# Designing a minibinder for an ArsR-type helix-turn-helix domain

The target is an HTH arsR-type domain-containing protein from Actinomycetota, and its sequence may represent just one domain.

Target sequence: MISAQAQLQAERLSNGLAALAEPHRLLILRQLRRGPRTAGYLSRALGIAPSLASHHLAALVEAGLVTRRRVGSFVCYTAQTVKVRDLHQRLGVLAGATGPASDHAAEAAVDPC

The binder starts as a helical miniprotein of 67 residues: SEESSEELKEFVDEFQAEVQEFLEELPPDARAEILEKFEEIKAGNYTAVEVIKKLAKLFQEILEKLS

Predicted structure:
Amino acid sequence: MISAQAQLQAERLSNGLAALAEPHRLLILRQLRRGPRTAGYLSRALGIAPSLASHHLAALVEAGLVTRRRVGSFVCYTAQTVKVRDLHQRLGVLAGATGPASDHAAEAAVDPC
Amino acid sequence: SEESSEELKEFVDEFQAEVQEFLEELPPDARAEILEKFEEIKAGNYTAVEVIKKLAKLFQEILEKLS
């Protein structure tokens, strides 16, 4: 019989793994490694609809893997990086690097973040 | 690249360490069985998404054995 504290840890580990078992979310984390981005940028970089990018970002924020911050009239998303690296963050970035390799990032210079 | 494969094995090892306290609660024969499955995941040529799914399944198996 496991403790209540261990049950909470188990739920957090399970939820984090579930959030990472989606290819678009892994590619988002890969994109965010280089700095904060808007949902619009990520939509274009991944070649997906803006509403789908926002959906994945919301899931990543709920899982604690991404934070969102308002900067002027824009919302910027940042990969959550702590001094002791989060296991889920590292696995997500690695998975993004090994998945679909091509980025549509050529003209990313217009992103307000 | 070979660096990506080694990084993925390292991450499996880190996940195994994260669940160590659950593993220590298992009877020795069940623990040995689970540890063998961790080695199988590392030895395979799986994508990171496949590894993530296998780790999630393995963790559920650990919790089921503890219930």
């Amino acid at each position: 019989m496991i403790s209540a504290q261990a049950q909470l840890q188990a739920e957090r580990l399970s939820n984090g793994l579930a959030a990472l078992a989606e290819p678009h979310r892994l590619l988002i984390l890969r994109q965010l490694r280089r700095g904060p981005r808007t949902a619009g940028y990520l939509s274009r970089a991944l070649g997906i609809a803006p509403s789908l990018a926002s959906h994945h970002l919301a899931a990543l924020v709920e899982a604690g893997l991404v934070t969102r911050r308002r900067v002027g009239s824009f919302v910027c998303y940042t990969a959550q990086t702590v001094k002791v690296r989060d296991l889920h963050q590292r696995l997500g970035v690695l998975a993004g690097a090994t998945g679909p390799a091509s980025d549509h990032a050529a003209e990313a210079a217009v992103d307000p973040c | 690249s070979e660096e990506s494969s080694e990084e993925l094995k390292e991450f499996v090892d880190e996940f195994q360490a994260e669940v160590q306290e659950f593993l220590e609660e298992l009877p020795p024969d069940a623990r040995a069985e689970i540890l063998e499955k961790f080695e199988e995941i590392k030895a395979g040529n799986y994508t990171a998404v496949e590894v993530i799914k296998k780790l999630a399944k393995l963790f559920q198996e650990i919790l089921e054995k503890l219930s």

The site combines two mostly helical stretches of the target, roughly Met1 to Leu26 and Val84 to Thr98, both rich in leucine and alanine. The binder faces them with its first and third helices.

All structures and outcomes here are computed, not measured. Each mutant is compared with the parent sequence, meaning the best design so far, and every substitution is in the binder.

## Mutant 1

Q: Do glutamate 14 to aspartate and glutamate 64 to aspartate make the binder bind better?

A: No, predicted binding stays about the same, and the parent sequence stands. The shorter Asp14 keeps the salt bridge to the target's Arg90 but loses contact with Leu87. Position 64 makes no lasting contact with either side chain.

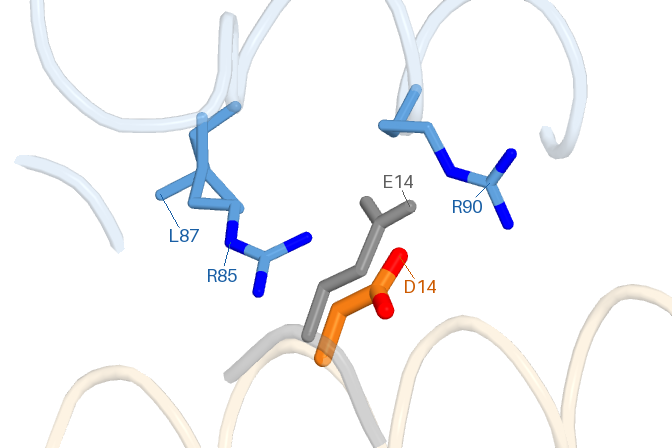
Glutamate 14 to aspartate beside the target's Arg85, Leu87 and Arg90, with the old side chain gray, the new one orange and target residues blue. Dashes in these pictures mark polar contacts in a single prediction; the text counts only contacts that most of the models share.

## Mutant 2

Q: Assume phenylalanine 11 to lysine were introduced. Is binding predicted to drop?

A: Yes, it is predicted to drop sharply, and no reliable complex emerges. Phe11, in the first helix, lies against the target's Arg90, Leu91 and Leu94. Lysine probably fails by bringing a positive charge among leucines and next to an arginine.

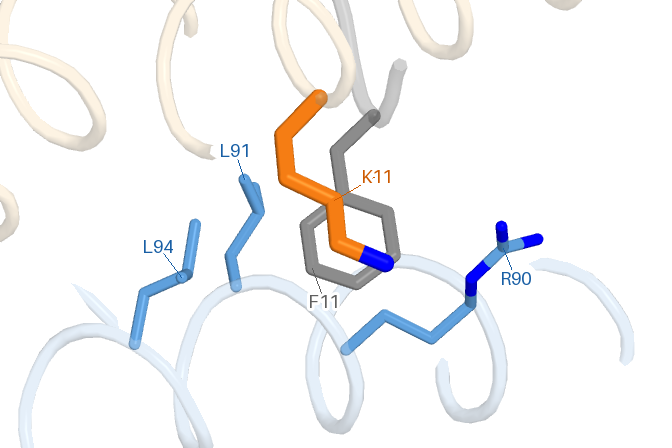
Phenylalanine 11 to lysine, with the target's Arg90, Leu91 and Leu94.

## Mutant 3

Q: How would glutamate 14 to aspartate alone change engagement with the target?

A: It strengthens predicted engagement, and this mutant becomes the parent sequence. Asp14 gives up the target's Leu87 but now rests against Arg90 while keeping their salt bridge, so the shorter acid may hold the arginine more snugly. The binder's Val49 also gains the target's Ala21, while its Ala48 leaves Ala95. The contacts do not explain why the gain was absent alongside Asp64.

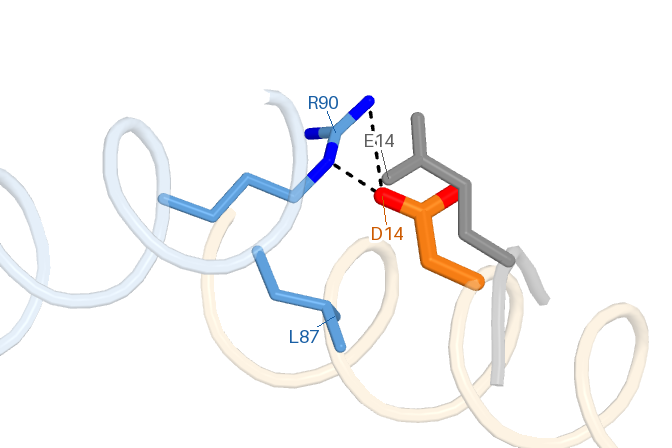
Glutamate 14 to aspartate, with the target's Leu87 and Arg90.

## Mutant 4

Q: Does the phenylalanine 15 to asparagine mutant hold the target more tightly?

A: Seemingly not; its modelled grip loosens. Phe15, in the first helix, presses against the target's Leu17, which the small, polar asparagine only grazes. The binder's third helix picks up contacts with the target's Glu11, Leu17 and Ala18, but these apparently cannot replace the ring.

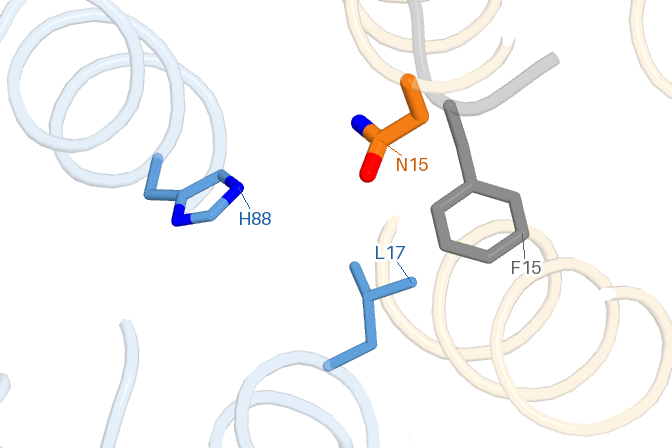
Phenylalanine 15 to asparagine, with the target's Leu17 and His88.

## Mutant 5

Q: Does phenylalanine 15 to leucine impair binding?

A: Yes, predicted binding is badly impaired, and the binder's placement becomes uncertain. Leucine is still hydrophobic, which suggests that the target's Leu17 needs the ring's size or flat shape too. Why leucine fares worse than asparagine is unclear.

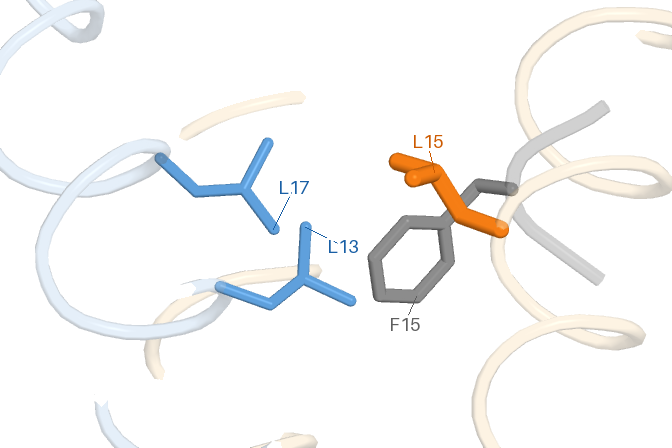
Phenylalanine 15 to leucine, with the target's Leu13 and Leu17.

## Mutant 6

Q: Do glutamate 7 to asparagine and alanine 56 to leucine make the binder bind better?

A: Yes, predicted binding goes up, and both join the parent sequence. In the third helix, Ala56 reached only the target's Leu17, whereas Leu56 spreads across Ser14, Leu17 and Ala18. Position 7 stays peripheral, brushing the target's Val93 and Leu94 and trading Ala97 for Gln89 and Arg90. Fuller packing by leucine is a plausible cause, but neither substitution is tested alone.

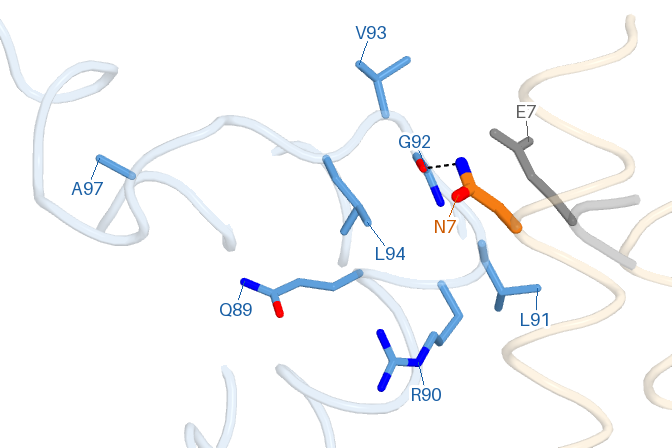
Glutamate 7 to asparagine, with target residues including Gln89, Arg90, Val93 and Leu94.

## Mutant 7

Q: Assume asparagine 7 to aspartate and phenylalanine 22 to leucine were introduced. Is binding predicted to drop?

A: Yes, steeply, with no dependable binding arrangement. Phe22, in the first helix, covers the target's Ala6 and Ala10, and leucine may be too small to fill the space over these short side chains. The new charge at position 7 could also contribute.

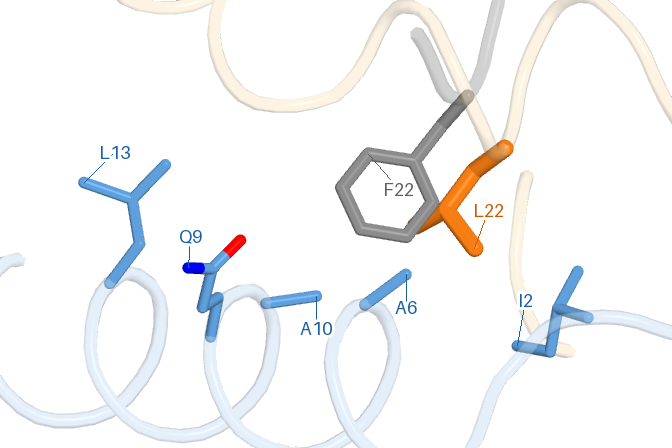
Phenylalanine 22 to leucine, with the target's Ile2, Ala6, Gln9, Ala10 and Leu13.

## Mutant 8

Q: How would phenylalanine 15 to tyrosine change engagement?

A: It greatly weakens predicted engagement. Tyr15 keeps the target's Leu17 and adds Leu13, and the binder's Phe59 gains Ser14, so lost contact is not the explanation. The hydroxyl may be costly to bury between leucines. Together with the asparagine and leucine results, this points to a need for a fully nonpolar ring.

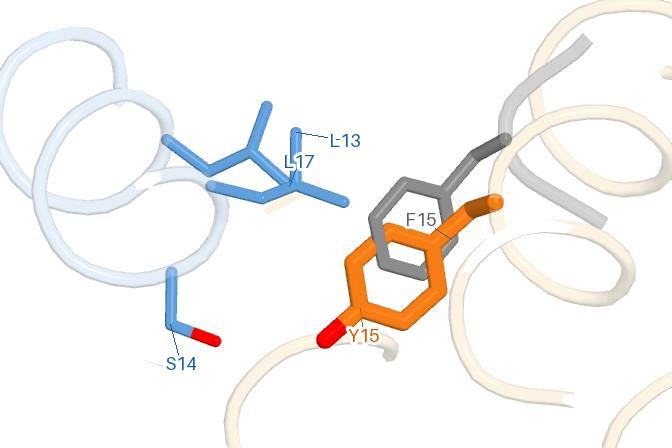
Phenylalanine 15 to tyrosine, with the target's Leu13, Ser14 and Leu17.

## Mutant 9

Q: Does the mutant with aspartate 14 to isoleucine and isoleucine 52 to lysine hold on more tightly?

A: Seemingly not; its predicted grip is far looser, with no trustworthy placement. Isoleucine cannot form Asp14's salt bridge to the target's Arg90. Lysine puts a charge where Ile52, in the third helix, nestles among the target's Leu17, Leu20, Ala21 and Leu26. Either could be enough to do the damage.

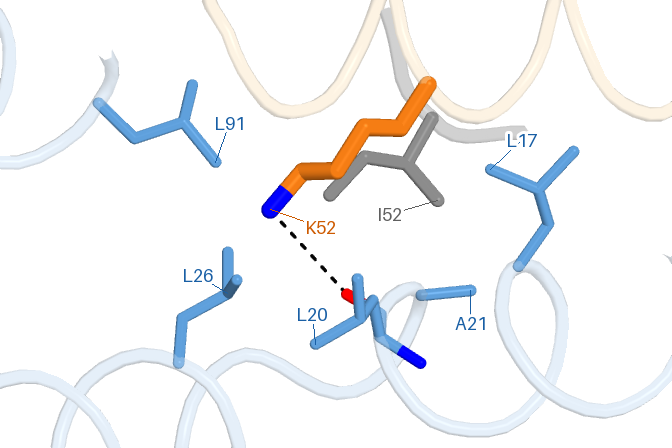
Isoleucine 52 to lysine, with the target's Leu17, Leu20, Ala21, Leu26 and Leu91.

## Mutant 10

Q: Do glutamate 3 to asparagine and phenylalanine 11 to valine impair binding?

A: Yes, severely in the prediction. Position 3 loses only a faint contact with the target's Val93. Val11 still meets Leu87, Arg90 and Leu91, and the binder's Glu18 gains the target's Lys83, so the contacts offer little explanation. Valine may fill the space poorly, and it is less suited to a helix.

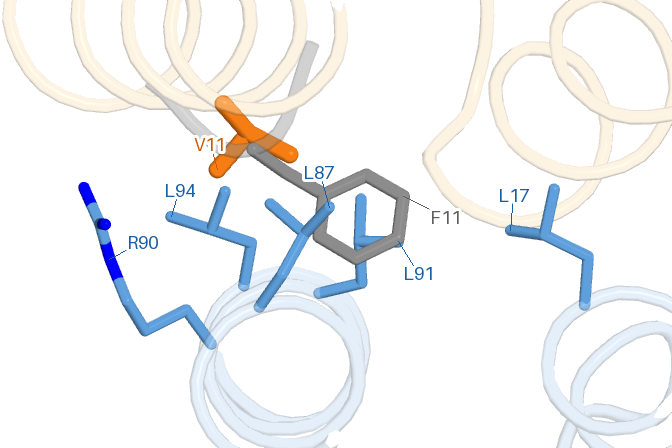
Phenylalanine 11 to valine, with the target's Leu17, Leu87, Arg90, Leu91 and Leu94.

## Mutant 11

Q: Do phenylalanine 22 to isoleucine and leucine 55 to phenylalanine make the binder bind better?

A: No, it is predicted to bind far worse, and the complex is poorly defined. Isoleucine removes the ring over the target's Ala6 and Ala10. Leu55 only skims the target's Leu17, and a bulkier residue there might crowd the binder's own helices. The two effects cannot be separated.

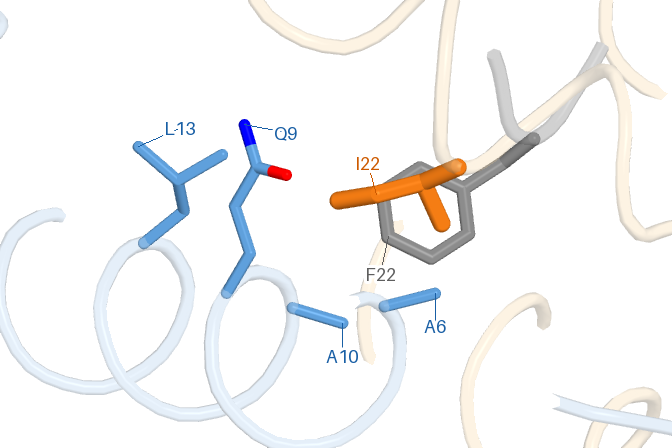
Phenylalanine 22 to isoleucine, with the target's Ala6, Gln9, Ala10 and Leu13.

## Mutant 12

Q: Assume asparagine 7 to glutamate and phenylalanine 59 to serine were introduced. Is binding predicted to drop?

A: Yes, heavily, leaving no credible docked structure. Glutamate at position 7 was tolerated in earlier designs, so suspicion falls on serine. Phe59, in the third helix, covers the target's Ala10 and Leu13, a nonpolar surface that a tiny polar side chain would probably leave bare.

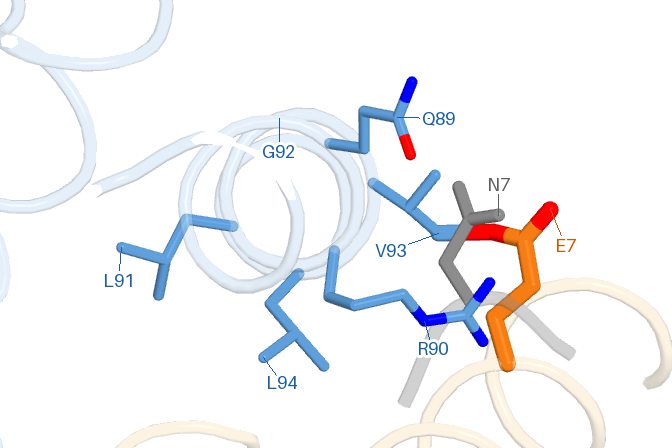
Asparagine 7 to glutamate, with target residues including Gln89, Arg90, Val93 and Leu94.

## Mutant 13

Q: How would phenylalanine 22 to leucine and lysine 53 to arginine change engagement?

A: They weaken predicted engagement markedly, and the binder finds no settled position. Arginine keeps the charge and long stem of Lys53, which leans on the target's Ala21. Leu22 has now failed with different companions, making the lost ring over the target's Ala6 and Ala10 the likelier cause.

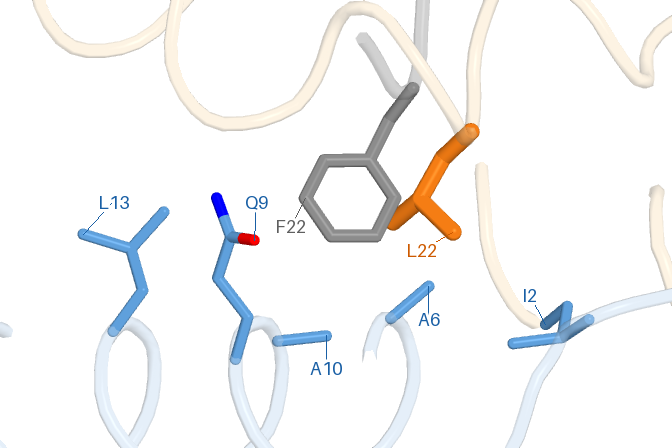
Phenylalanine 22 to leucine, with the target's Ile2, Ala6, Gln9, Ala10 and Leu13.

## Mutant 14

Q: Does the mutant with leucine 56 to phenylalanine and leucine 66 to methionine hold on more tightly?

A: Seemingly not; its modelled grip is much weaker and its placement unreliable. Leu56 already fits against the target's Ser14, Leu17 and Ala18, where a rigid ring may be too large. Leu66 only brushes the target's Ile2, though a role for methionine cannot be excluded.

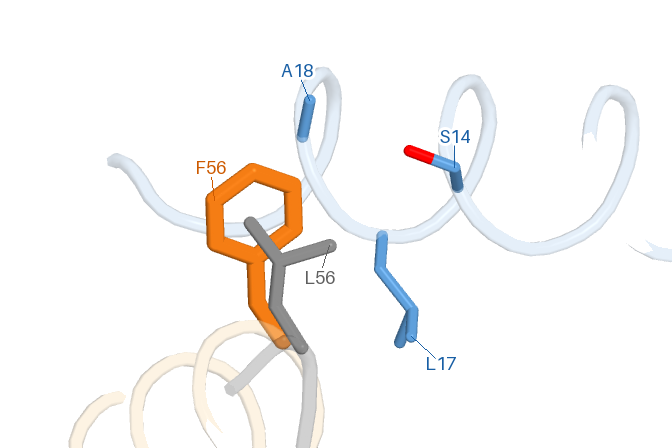
Leucine 56 to phenylalanine, with the target's Ser14, Leu17 and Ala18.

## Mutant 15

Q: Do phenylalanine 15 to leucine and phenylalanine 59 to leucine impair binding?

A: Yes, predicted binding is strongly impaired. Leu15 touches the target's Leu13 and Leu17, while Leu59 keeps Leu13 and swaps Ala10 for Ser14. Both remain in contact but presumably cover less than the rings did. Leu15 alone was already very damaging in an earlier parent sequence.

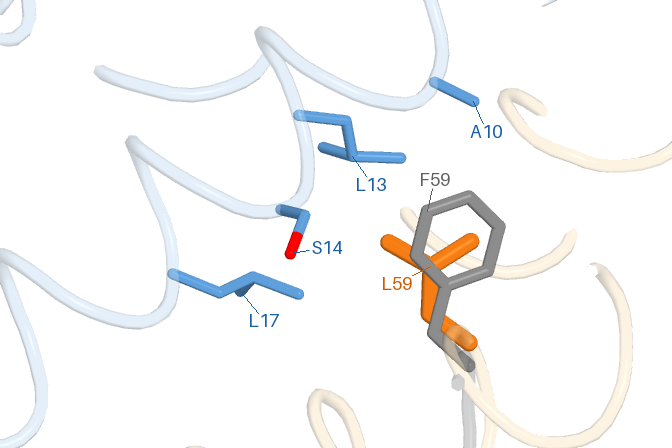
Phenylalanine 59 to leucine, with the target's Ala10, Leu13, Ser14 and Leu17.

## Mutant 16

Q: Do glutamate 10 to aspartate and leucine 63 to tyrosine make the binder bind better?

A: No, it is predicted to bind much worse. Asp10 preserves the contact and salt bridge with the target's Arg90. Tyr63, late in the third helix, keeps the target's Ala10, adds Ile2 and hydrogen-bonds to Gln7, while the binder's Phe59 gains Ser14. These contacts do not account for the loss, and neither substitution can be singled out.

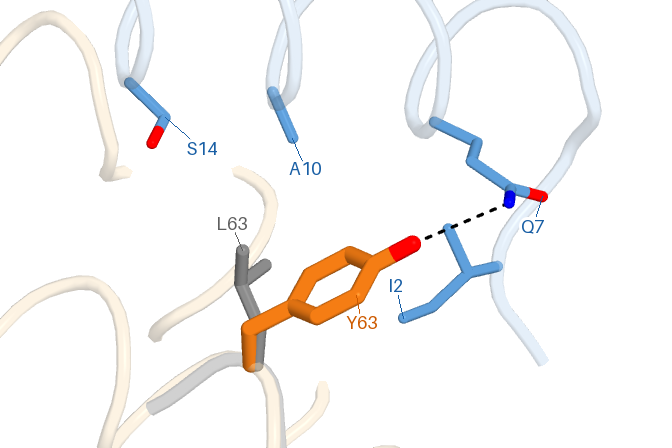
Leucine 63 to tyrosine, with the target's Ile2, Gln7, Ala10 and Ser14.

## Mutant 17

Q: Assume phenylalanine 22 to tyrosine and lysine 53 to leucine were introduced. Is binding predicted to drop?

A: Yes, drastically, and no convincing complex forms. Tyrosine keeps the ring but adds a hydroxyl that may not suit the surface around the target's Ala6 and Ala10. Leucine removes the charge and reach of Lys53 beside the target's Ala21. Either could be responsible.

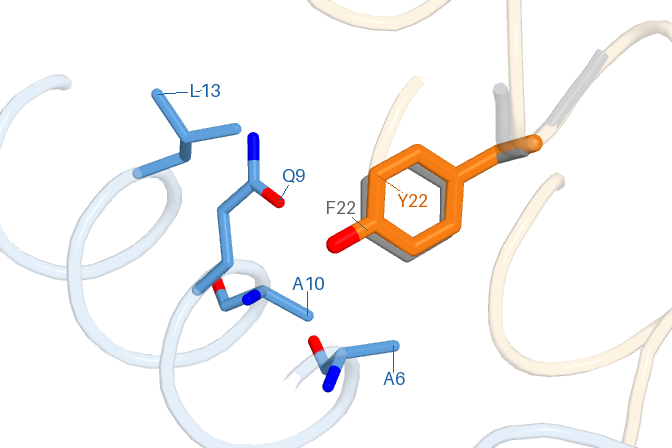
Phenylalanine 22 to tyrosine, laid onto the earlier design's pose, with the target's Ala6, Gln9, Ala10 and Leu13.

## Mutant 18

Q: How would asparagine 7 to alanine and phenylalanine 59 to leucine change engagement?

A: They weaken predicted engagement. Of the light contacts at position 7, only the one with the target's Leu94 remains. Leu59 again trades the target's Ala10 for Ser14 while keeping Leu13. The loss is milder than when Leu59 accompanied Leu15, suggesting that leucine is a partial stand-in at position 59.

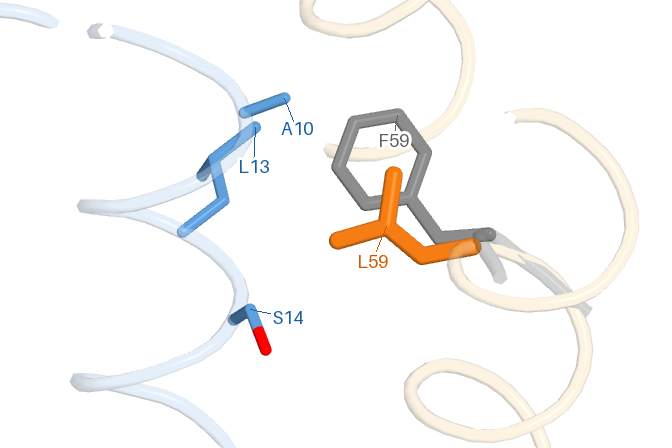
Phenylalanine 59 to leucine, with the target's Ala10, Leu13 and Ser14.

## Mutant 19

Q: Does the mutant with valine 12 to threonine and lysine 57 to alanine hold on more tightly?

A: Seemingly yes, by prediction, and both substitutions are kept. Neither position makes lasting contact with the target before or after. Elsewhere, the binder's Ser4, Phe11 and Glu18 gain the target's Ala97, Leu94 and Arg85, respectively. The effect is presumably indirect, perhaps a small shift in how the helices sit, and neither substitution can take sole credit.

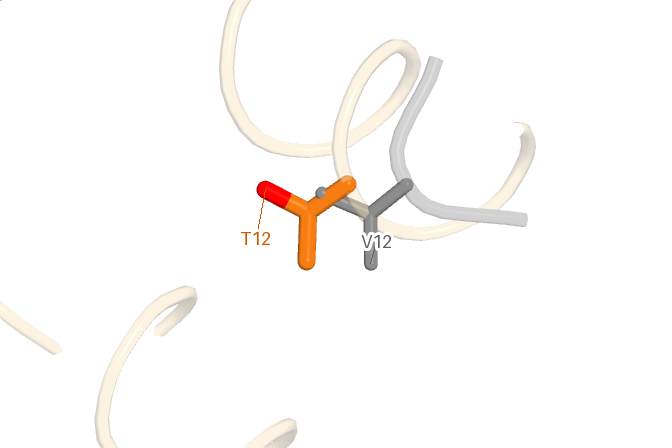
Valine 12 to threonine, with no target residue close enough to be drawn.

## The final design

Mutant 19 is the best overall, with a confidently modelled interface and far better predicted binding than the start. It carries glutamate 7 to asparagine, valine 12 to threonine, glutamate 14 to aspartate, alanine 56 to leucine and lysine 57 to alanine.

Final sequence: SEESSENLKEFTDDFQAEVQEFLEELPPDARAEILEKFEEIKAGNYTAVEVIKKLLALFQEILEKLS

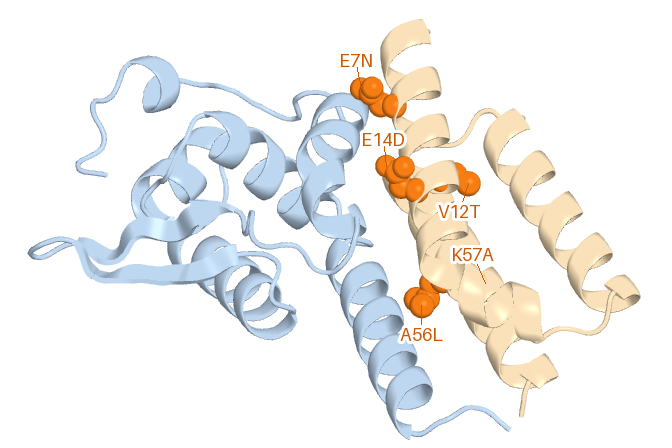
The final complex, with the target pale blue, the binder pale orange and side chains that differ from the start as orange spheres.

## What this target wants from a binder

The predictions favor a broad nonpolar face built around phenylalanines. In the binder's first helix, Phe11 meets the target's Leu17, Leu87 and Leu94, Phe15 meets Leu17, and Phe22 covers Ile2, Ala6 and Ala10. In the third helix, Phe59 covers the target's Ala10 and Leu13. Every mutant replacing one of these rings is predicted to bind worse, although positions 22 and 59 were only changed in combination.

Aliphatic side chains complete that face: Ile52 in the target's cluster around Leu17, Leu20 and Leu26, Leu56 over Ser14 to Ala18, and Leu63 against Ala10. Among polar contacts, the predictions favor a short acid at position 14 paired with the target's Arg90. The binder's Gln60 also hydrogen-bonds to the target's Ser14, though its importance is untested.

The predictions argue against charges in the nonpolar patches, smaller residues in place of the phenylalanines, and tyrosine at position 15. Less certainly, they disfavor tyrosine at 22 and rings at 56 or 63. Added contacts alone do not ensure better predicted binding, and positions outside the interface can still matter.